# Fitting a nanobody to a charged helix and strand

A surface crowded with charges is awkward to bind, because each polar group that a binder covers must give up water and find a new partner. The target here, a Gnk2-homologous domain-containing protein from fabids, poses this problem where a helix and a strand mix acidic and basic side chains with a few leucines. All structures and binding effects below are computed predictions, not measurements.

Target sequence: MWNVEDVENPTSFNLKVKDLLSRLSNKAYANPKFYATGDLKLDSSSKLYGLAQCTRDLSGLDCKKCLDTAISELPNCCDGKRGGRVVGGSCNVRYELYHFVHA

Starting nanobody: QVQLVESGGGSVQAGGSLRLSCAASGSTFSISTMGWFRQAPGKEREGVAALSTDDGSTYYADSVKGRFTVSLDNAKNTVYLQMNSLKPEDTALYYCAADTISVSDSGFLLGADYWGQGTQVTVSA

In silico complex, binder last:
């Protein structure tokens, strides 16, 4: 059962967003494709979905720096919002409460 | 807040078998993948086998396919690695690992977020 009276506070939600996107970022810059997607369980009925990617012209280090900066900007755009996207110069991160990645 | 404890390591002659166990405790509901990595002296840590806790899908490194089997006992929150037809090349420190995120298509064998302390497996010629 999902229950609107069981809504998590924005602080806890924001921490889960940062956690997911940071962990996907770590996998993305170490991946030859500079790309990672995944999800984590929020509760028994909902998941948080994420994506991190860099353009292929970056070095691994520059990809990491771009993604770290993008993640640090999440509070400015996306605090408490059910979805968001931060686009850096050559990278981006995104999160949603629905599956949004298609192969 | 996931703790992993391995057991079952030891010494065996080539051609022999061992079964490794890994008990998970803590926030185990959130675990999406469990599995095994190994590191031989002078080599990088490599993924060996993994199992999705969501649908039971399994993944194996090419070097162990047909010889190793990963399985899960949900009642005990314990993942097993049955290692058959062991070779000296299988000698390594074996780590249990778990991940609370599900990463698409790359599988667990690329890395994990929670680690046990490892159990030594030694296969003599």
């Amino acid at each position: 059962m999902w229950n609107v009276e069981d809504v998590e506070n924005p602080t806890s939600f924001n921490l889960k967003v940062k956690d997911l996107l940071s962990r996907l970022s770590n996998k993305a810059y170490a991946n030859p494709k500079f790309y990672a997607t995944g999800d984590l369980k929020l509760d028994s009925s909902s998941k948080l979905y994420g994506l991190a990617q860099c353009t292929r012209d970056l070095s691994g280090l520059d990809c990491k720096k771009c993604l770290d900066t993008a993640i640090s900007e999440l509070p400015n755009c996306c605090d408490g919002k059910r979805g968001g996207r931060v686009v850096g110069g050559s990278c981006n991160v995104r999160y949603e409460l629905y599956h949004f990645v298609h192969a | 807040q996931v703790q992993l404890v391995e057991s079952g390591g030891g010494s065996v002659q080539a051609g022999g078998s061992l079964r490794l166990s890994c008990a998970a405790s803590g926030s185990t509901f959130s675990i999406s993948t469990m599995g095994w990595f190994r590191q031989a002296p002078g080599k990088e840590r490599e993924g060996v086998a993994a199992l999705s806790t969501d649908d039971g899908s399994t993944y194996y490194a090419d070097s162990v396919k047909g010889r190793f089997t990963v399985s899960l006992d949900n009642a005990k929150n314990t993942v097993y690695l049955q290692m058959n037809s062991l070779k000296p090349e299988d000698t390594a420190l074996y780590y249990c690992a778990a991940d609370t995120i599900s990463v698409s298509d790359s599988g667990f064998l690329l890395g994990a977020d929670y680690w046990g302390q490892g159990t030594q497996v030694t296969v003599s010629a």

Numbering is sequential along each chain, without an antibody scheme. Each round edits the current lead, initially the starting nanobody, within its binding loops CDR1, CDR2 and CDR3.

## Round 1: I101V/V103D

In CDR3, Ile101 rests against target Leu20, Arg23 and Leu40, and Val103 against target Lys27. With both replaced, predicted binding is essentially unchanged, so neither edit is kept. Val101 reaches the same partners, while Asp103 adds a salt bridge to Lys27 that may only repay the cost of shedding water.

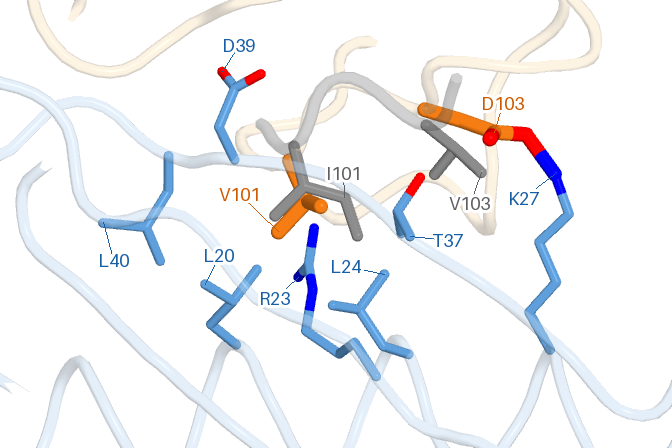
I101V/V103D near target Leu20, Arg23, Lys27 and Leu40, with old side chains gray, new ones orange and target residues blue. Throughout, dashed lines are the polar contacts of just the one model drawn; the text goes by what most predictions agree on, which may be fewer bonds.

## Round 2: F29S/S106G

Phe29 in CDR1 leans on target Lys41 and Asp43; Ser106 in CDR3 has no lasting contact. The variant is a comparable predicted binder and is set aside. Ser29 makes a backbone hydrogen bond to Lys41, and CDR3 gains contacts with target Leu24 and Lys27, perhaps offsetting the lost ring.

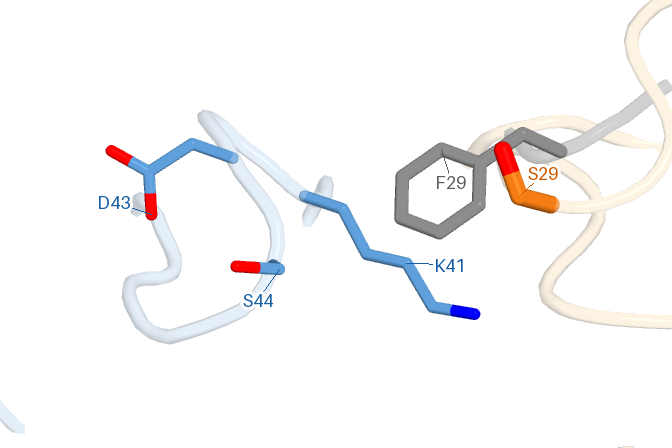
F29S beside target Lys41, Asp43 and Ser44.

## Round 3: I101D/S104Y

These edits replace Ile101, among the target's leucines, and CDR3 Ser104, which hydrogen-bonds to target Thr37. Predicted binding is far weaker, and the current lead stays. No reliable complex emerges. Burying a carboxylate among leucines is a plausible cause, though the bulky tyrosine could also interfere.

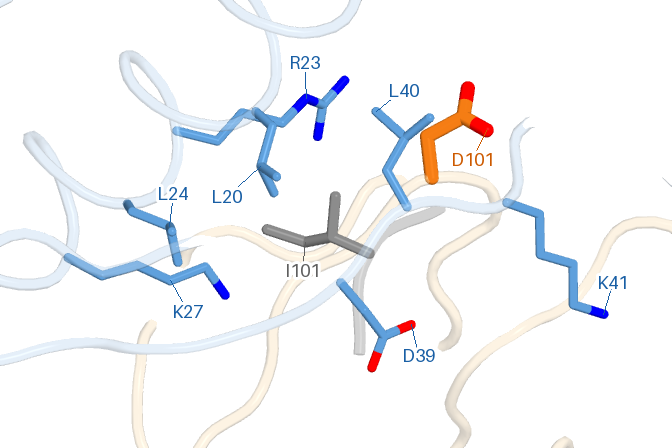
I101D amid target Leu20, Arg23 and Leu40.

## Round 4: S102F/G111D

In CDR3, Ser102 pairs backbone to backbone with target Asp39, and Gly111 grazes target Lys27. The edits bring a predicted gain and enter the current lead. Phe102 keeps the backbone bond, Asp111 finds no steady partner, and binder Thr100 loses its hydrogen bond to target Arg23. These contacts do not explain the gain.

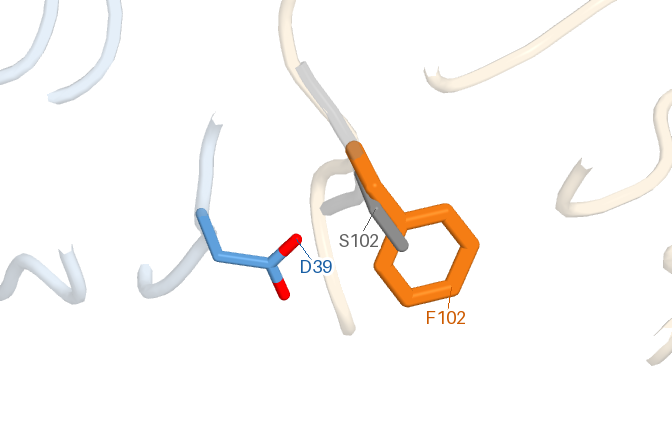
S102F next to target Asp39.

## Round 5: F102S/A112I

Phe102, backbone-bonded to target Asp39, returns to serine, while CDR3 Ala112, which has no regular partner, becomes isoleucine. This poorer predicted binder is dropped. Contacts at both positions stay the same. Together with round 4, the result hints that phenylalanine helps, although neither round isolates it.

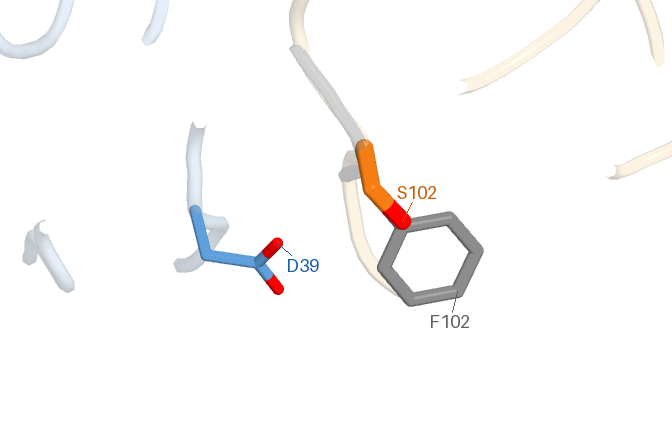
F102S next to target Asp39.

## Round 6: T100W/F102Y

Thr100 in CDR3 lightly brushes target Arg23, Asp39, Leu40 and Lys41, while Phe102 holds the Asp39 backbone. A large predicted loss rules out the pair. The variant cannot be placed with confidence. Tryptophan may be too big here, but tyrosine's added hydroxyl could share the blame.

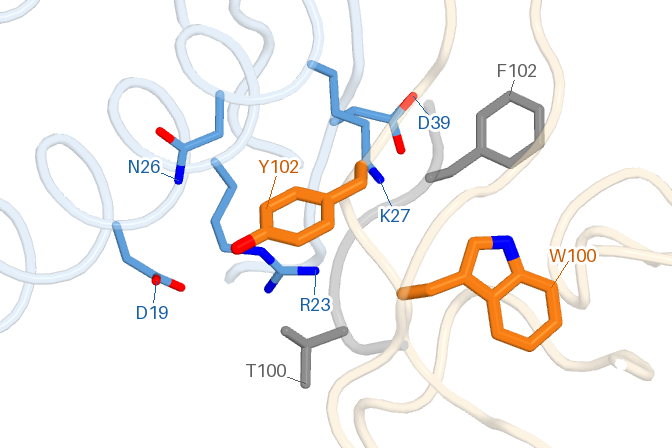
T100W/F102Y laid onto the earlier design's pose, near target Asp19, Arg23, Lys27 and Asp39.

## Round 7: S104G

Binder Ser104 shares a backbone hydrogen bond with target Thr37. Removing its side chain leaves predicted binding about the same, and serine stays. Gly104 makes the same bond, suggesting that the main chain does the work here.

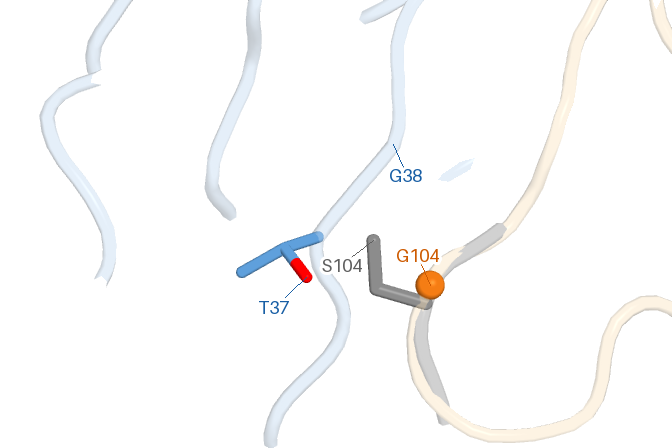
S104G alongside target Thr37 and Gly38.

## Round 8: F29L/D99T

Binder Phe29 now lies against target Asp43 and Ser44, and CDR3 Asp99 forms a salt bridge with target Arg23. The edits are predicted to destabilize the complex severely and are discarded. No trustworthy pose remains. Since position 29 tolerates serine in round 2, losing the aspartate's charge is the likelier cause.

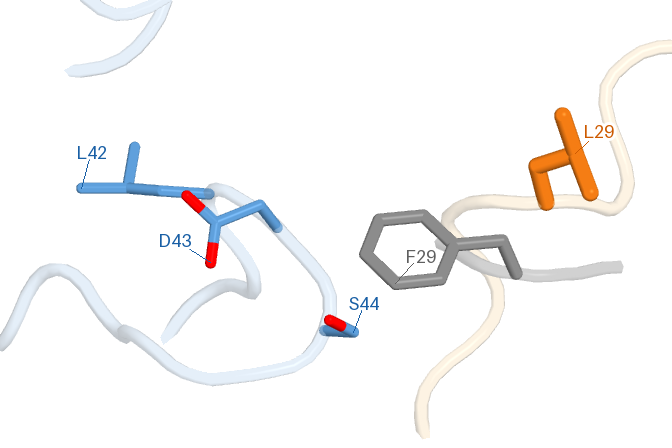
F29L near target Leu42, Asp43 and Ser44.

## Round 9: S32Q/F102I

Ser32 in CDR1 just reaches target Leu40 and Lys41, and Phe102 pairs with target Asp39. Predicted binding is reduced, so the current lead stands. Yet Gln32 hydrogen-bonds to target Asp39 and Lys47 and rests on Lys41, while Ile102 retains the backbone bond. The added polar contacts may not compensate for the missing ring.

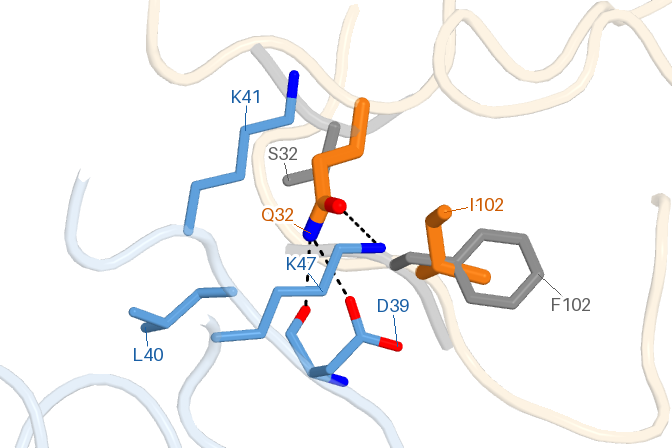
S32Q/F102I with target Asp39, Leu40, Lys41 and Lys47.

## Round 10: I31R/D113H

Ile31 in CDR1 makes a backbone hydrogen bond to target Lys41, and CDR3 Asp113 a salt bridge to target Arg23. The result is a much poorer predicted binder, which is not kept. Its placement is uncertain. Adding a positive charge and removing a negative one probably suits these basic partners badly.

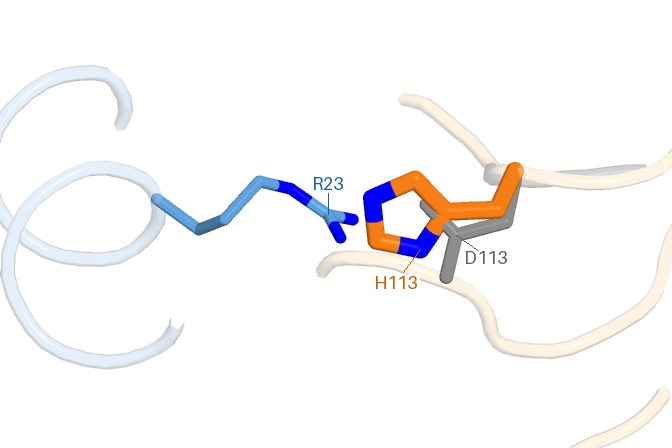
D113H laid onto the earlier design's pose, beside target Arg23.

## Round 11: S52R/L109S

Neither Ser52 in CDR2 nor Leu109 in CDR3 touches the target consistently. Predicted binding is stronger, and the variant becomes the current lead. Arg52 forms a salt bridge with target Asp39, though close to the like charge of target Lys47. Ser109 hydrogen-bonds to target Arg23, and binder Phe108 gains a backbone bond to target Lys27. Either edit could be responsible.

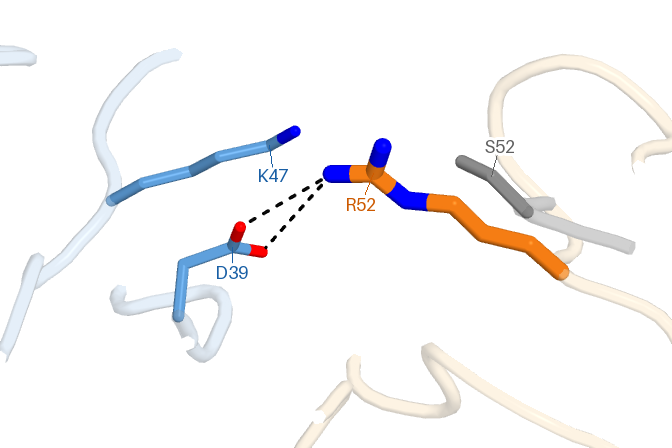
S52R near target Asp39 and Lys47.

## Round 12: I101R/S104D

Binder Ile101 nestles among target Asp19, Leu20, Arg23 and Leu40, while Ser104 bonds to target Thr37. Predicted binding is sharply reduced, and both edits are dropped. As in round 3, no credible pose is found. Position 101 seems to reject either charge, although Ser104 also changes both times.

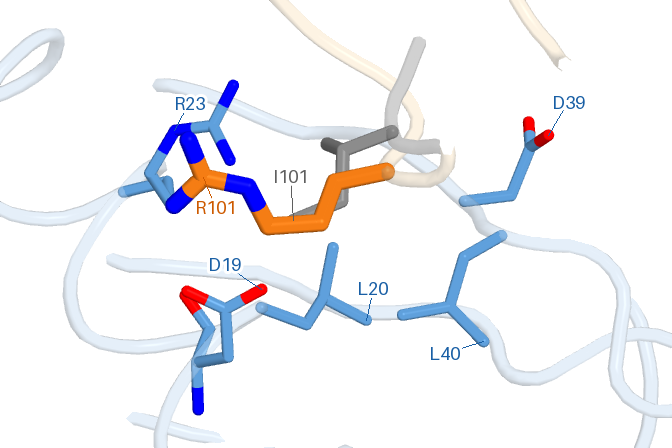
I101R laid onto the earlier design's pose, among target Asp19, Leu20, Arg23 and Leu40.

## Round 13: R52G

This edit removes the binder arginine that pairs with target Asp39 near target Lys47. Predicted binding is roughly unchanged, and Arg52 is retained. Gly52 has no steady contact, while binder Phe102 now rests on Asp39. The salt bridge appears dispensable, pointing to L109S as the likelier source of round 11's gain.

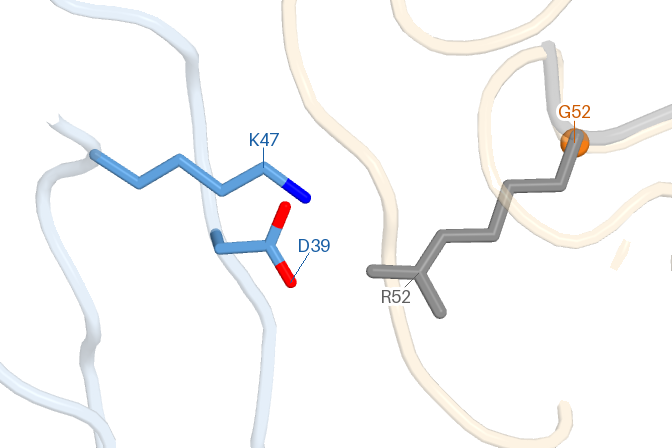
R52G near target Asp39 and Lys47.

## Round 14: T53S/D54N

In CDR2, Thr53 skims target Lys41, and Asp54 forms salt bridges with target Lys41 and Lys47 while lying near target Asp39. The pair gives a predicted loss and is left behind. Ser53 gains a hydrogen bond to Lys41, but Asn54 scarcely reaches Lys47. A neutral bond probably cannot replace the attraction between acid and lysines.

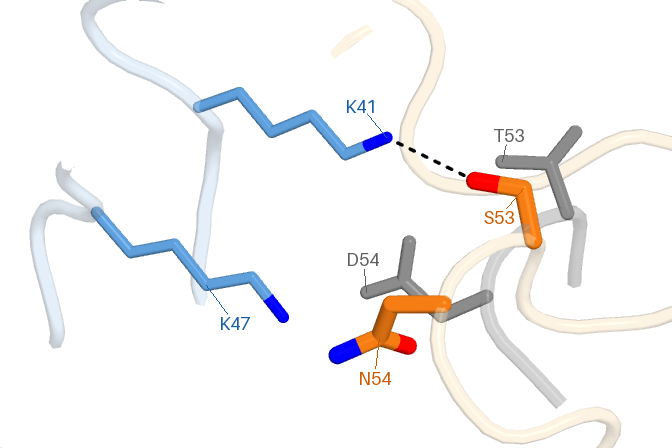
T53S/D54N with target Lys41 and Lys47.

## Round 15: S32R/F102I

Binder Ser32 makes only glancing contact with target Asp39, Leu40 and Lys41, and Phe102 bonds to the Asp39 backbone. Predicted binding holds about level, so the current lead remains. Ile102 keeps that bond, Arg32 takes over the Asp39 salt bridge from Arg52, and binder Asp111 gains one with target Lys27. These rearrangements may balance any cost of losing phenylalanine.

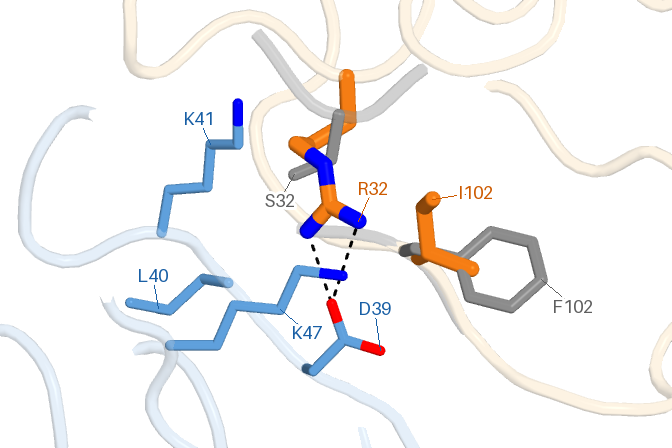
S32R/F102I with target Asp39, Leu40, Lys41 and Lys47.

## Round 16: G107P

Gly107 in CDR3 has no persistent target contact. Proline here is predicted to stabilize the complex and joins the current lead. Pro107 also lacks a partner, and binder Ser104 loses a hydrogen bond to the backbone of target Thr37, so contacts offer no explanation. Proline may stiffen the loop in a useful shape.

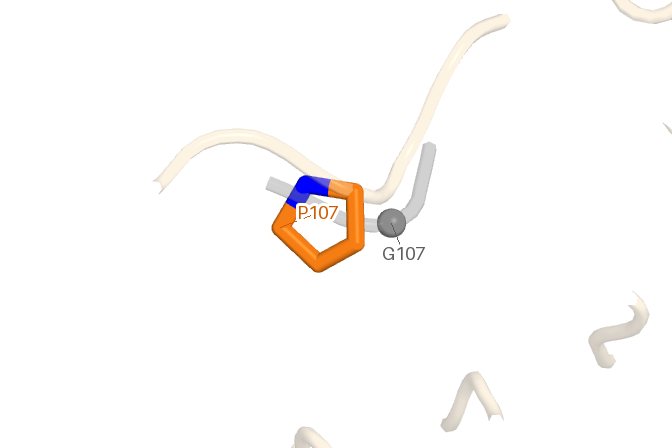
G107P, with no target residue close enough to be drawn.

## What this target wants from a binder

The best design carries S52R/S102F/G107P/L109S/G111D. Its predicted binding is far stronger than the starting nanobody's, and its interface is modelled with moderate confidence.

Final sequence: QVQLVESGGGSVQAGGSLRLSCAASGSTFSISTMGWFRQAPGKEREGVAALRTDDGSTYYADSVKGRFTVSLDNAKNTVYLQMNSLKPEDTALYYCAADTIFVSDSPFSLDADYWGQGTQVTVSA

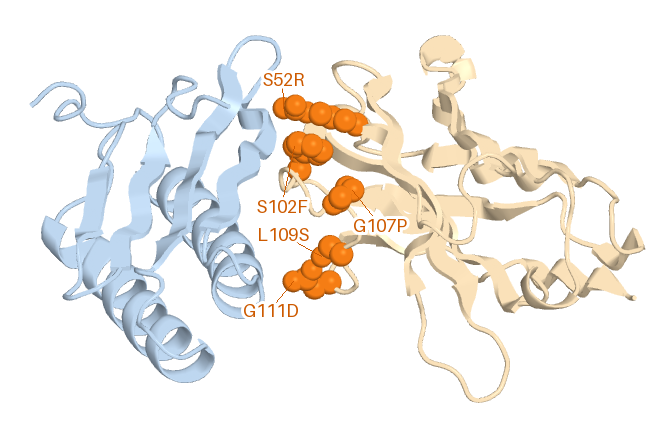
The whole final complex, with the target pale blue, the binder pale orange and side chains that differ from the start as orange spheres.

The predictions favor an aliphatic side chain at binder position 101, against target Leu20 and Leu40, with the backbones of binder residues 102 and 104 paired to target Asp39 and Thr37. Phenylalanine appears useful at 102, while the side chain at 104 is expendable.

Around this core, they favor acidic and polar partners for the target's basic residues: binder Asp99, Asp111 and Ser109 for Arg23, and binder Thr53 and Asp54 for Lys41 and Lys47. Proline is favored at binder position 107 despite making no steady contact.

The changes to avoid, all inferred from paired edits, are a charge at binder position 101, great bulk at 100, and the removal of acids that face the target's arginine and lysines.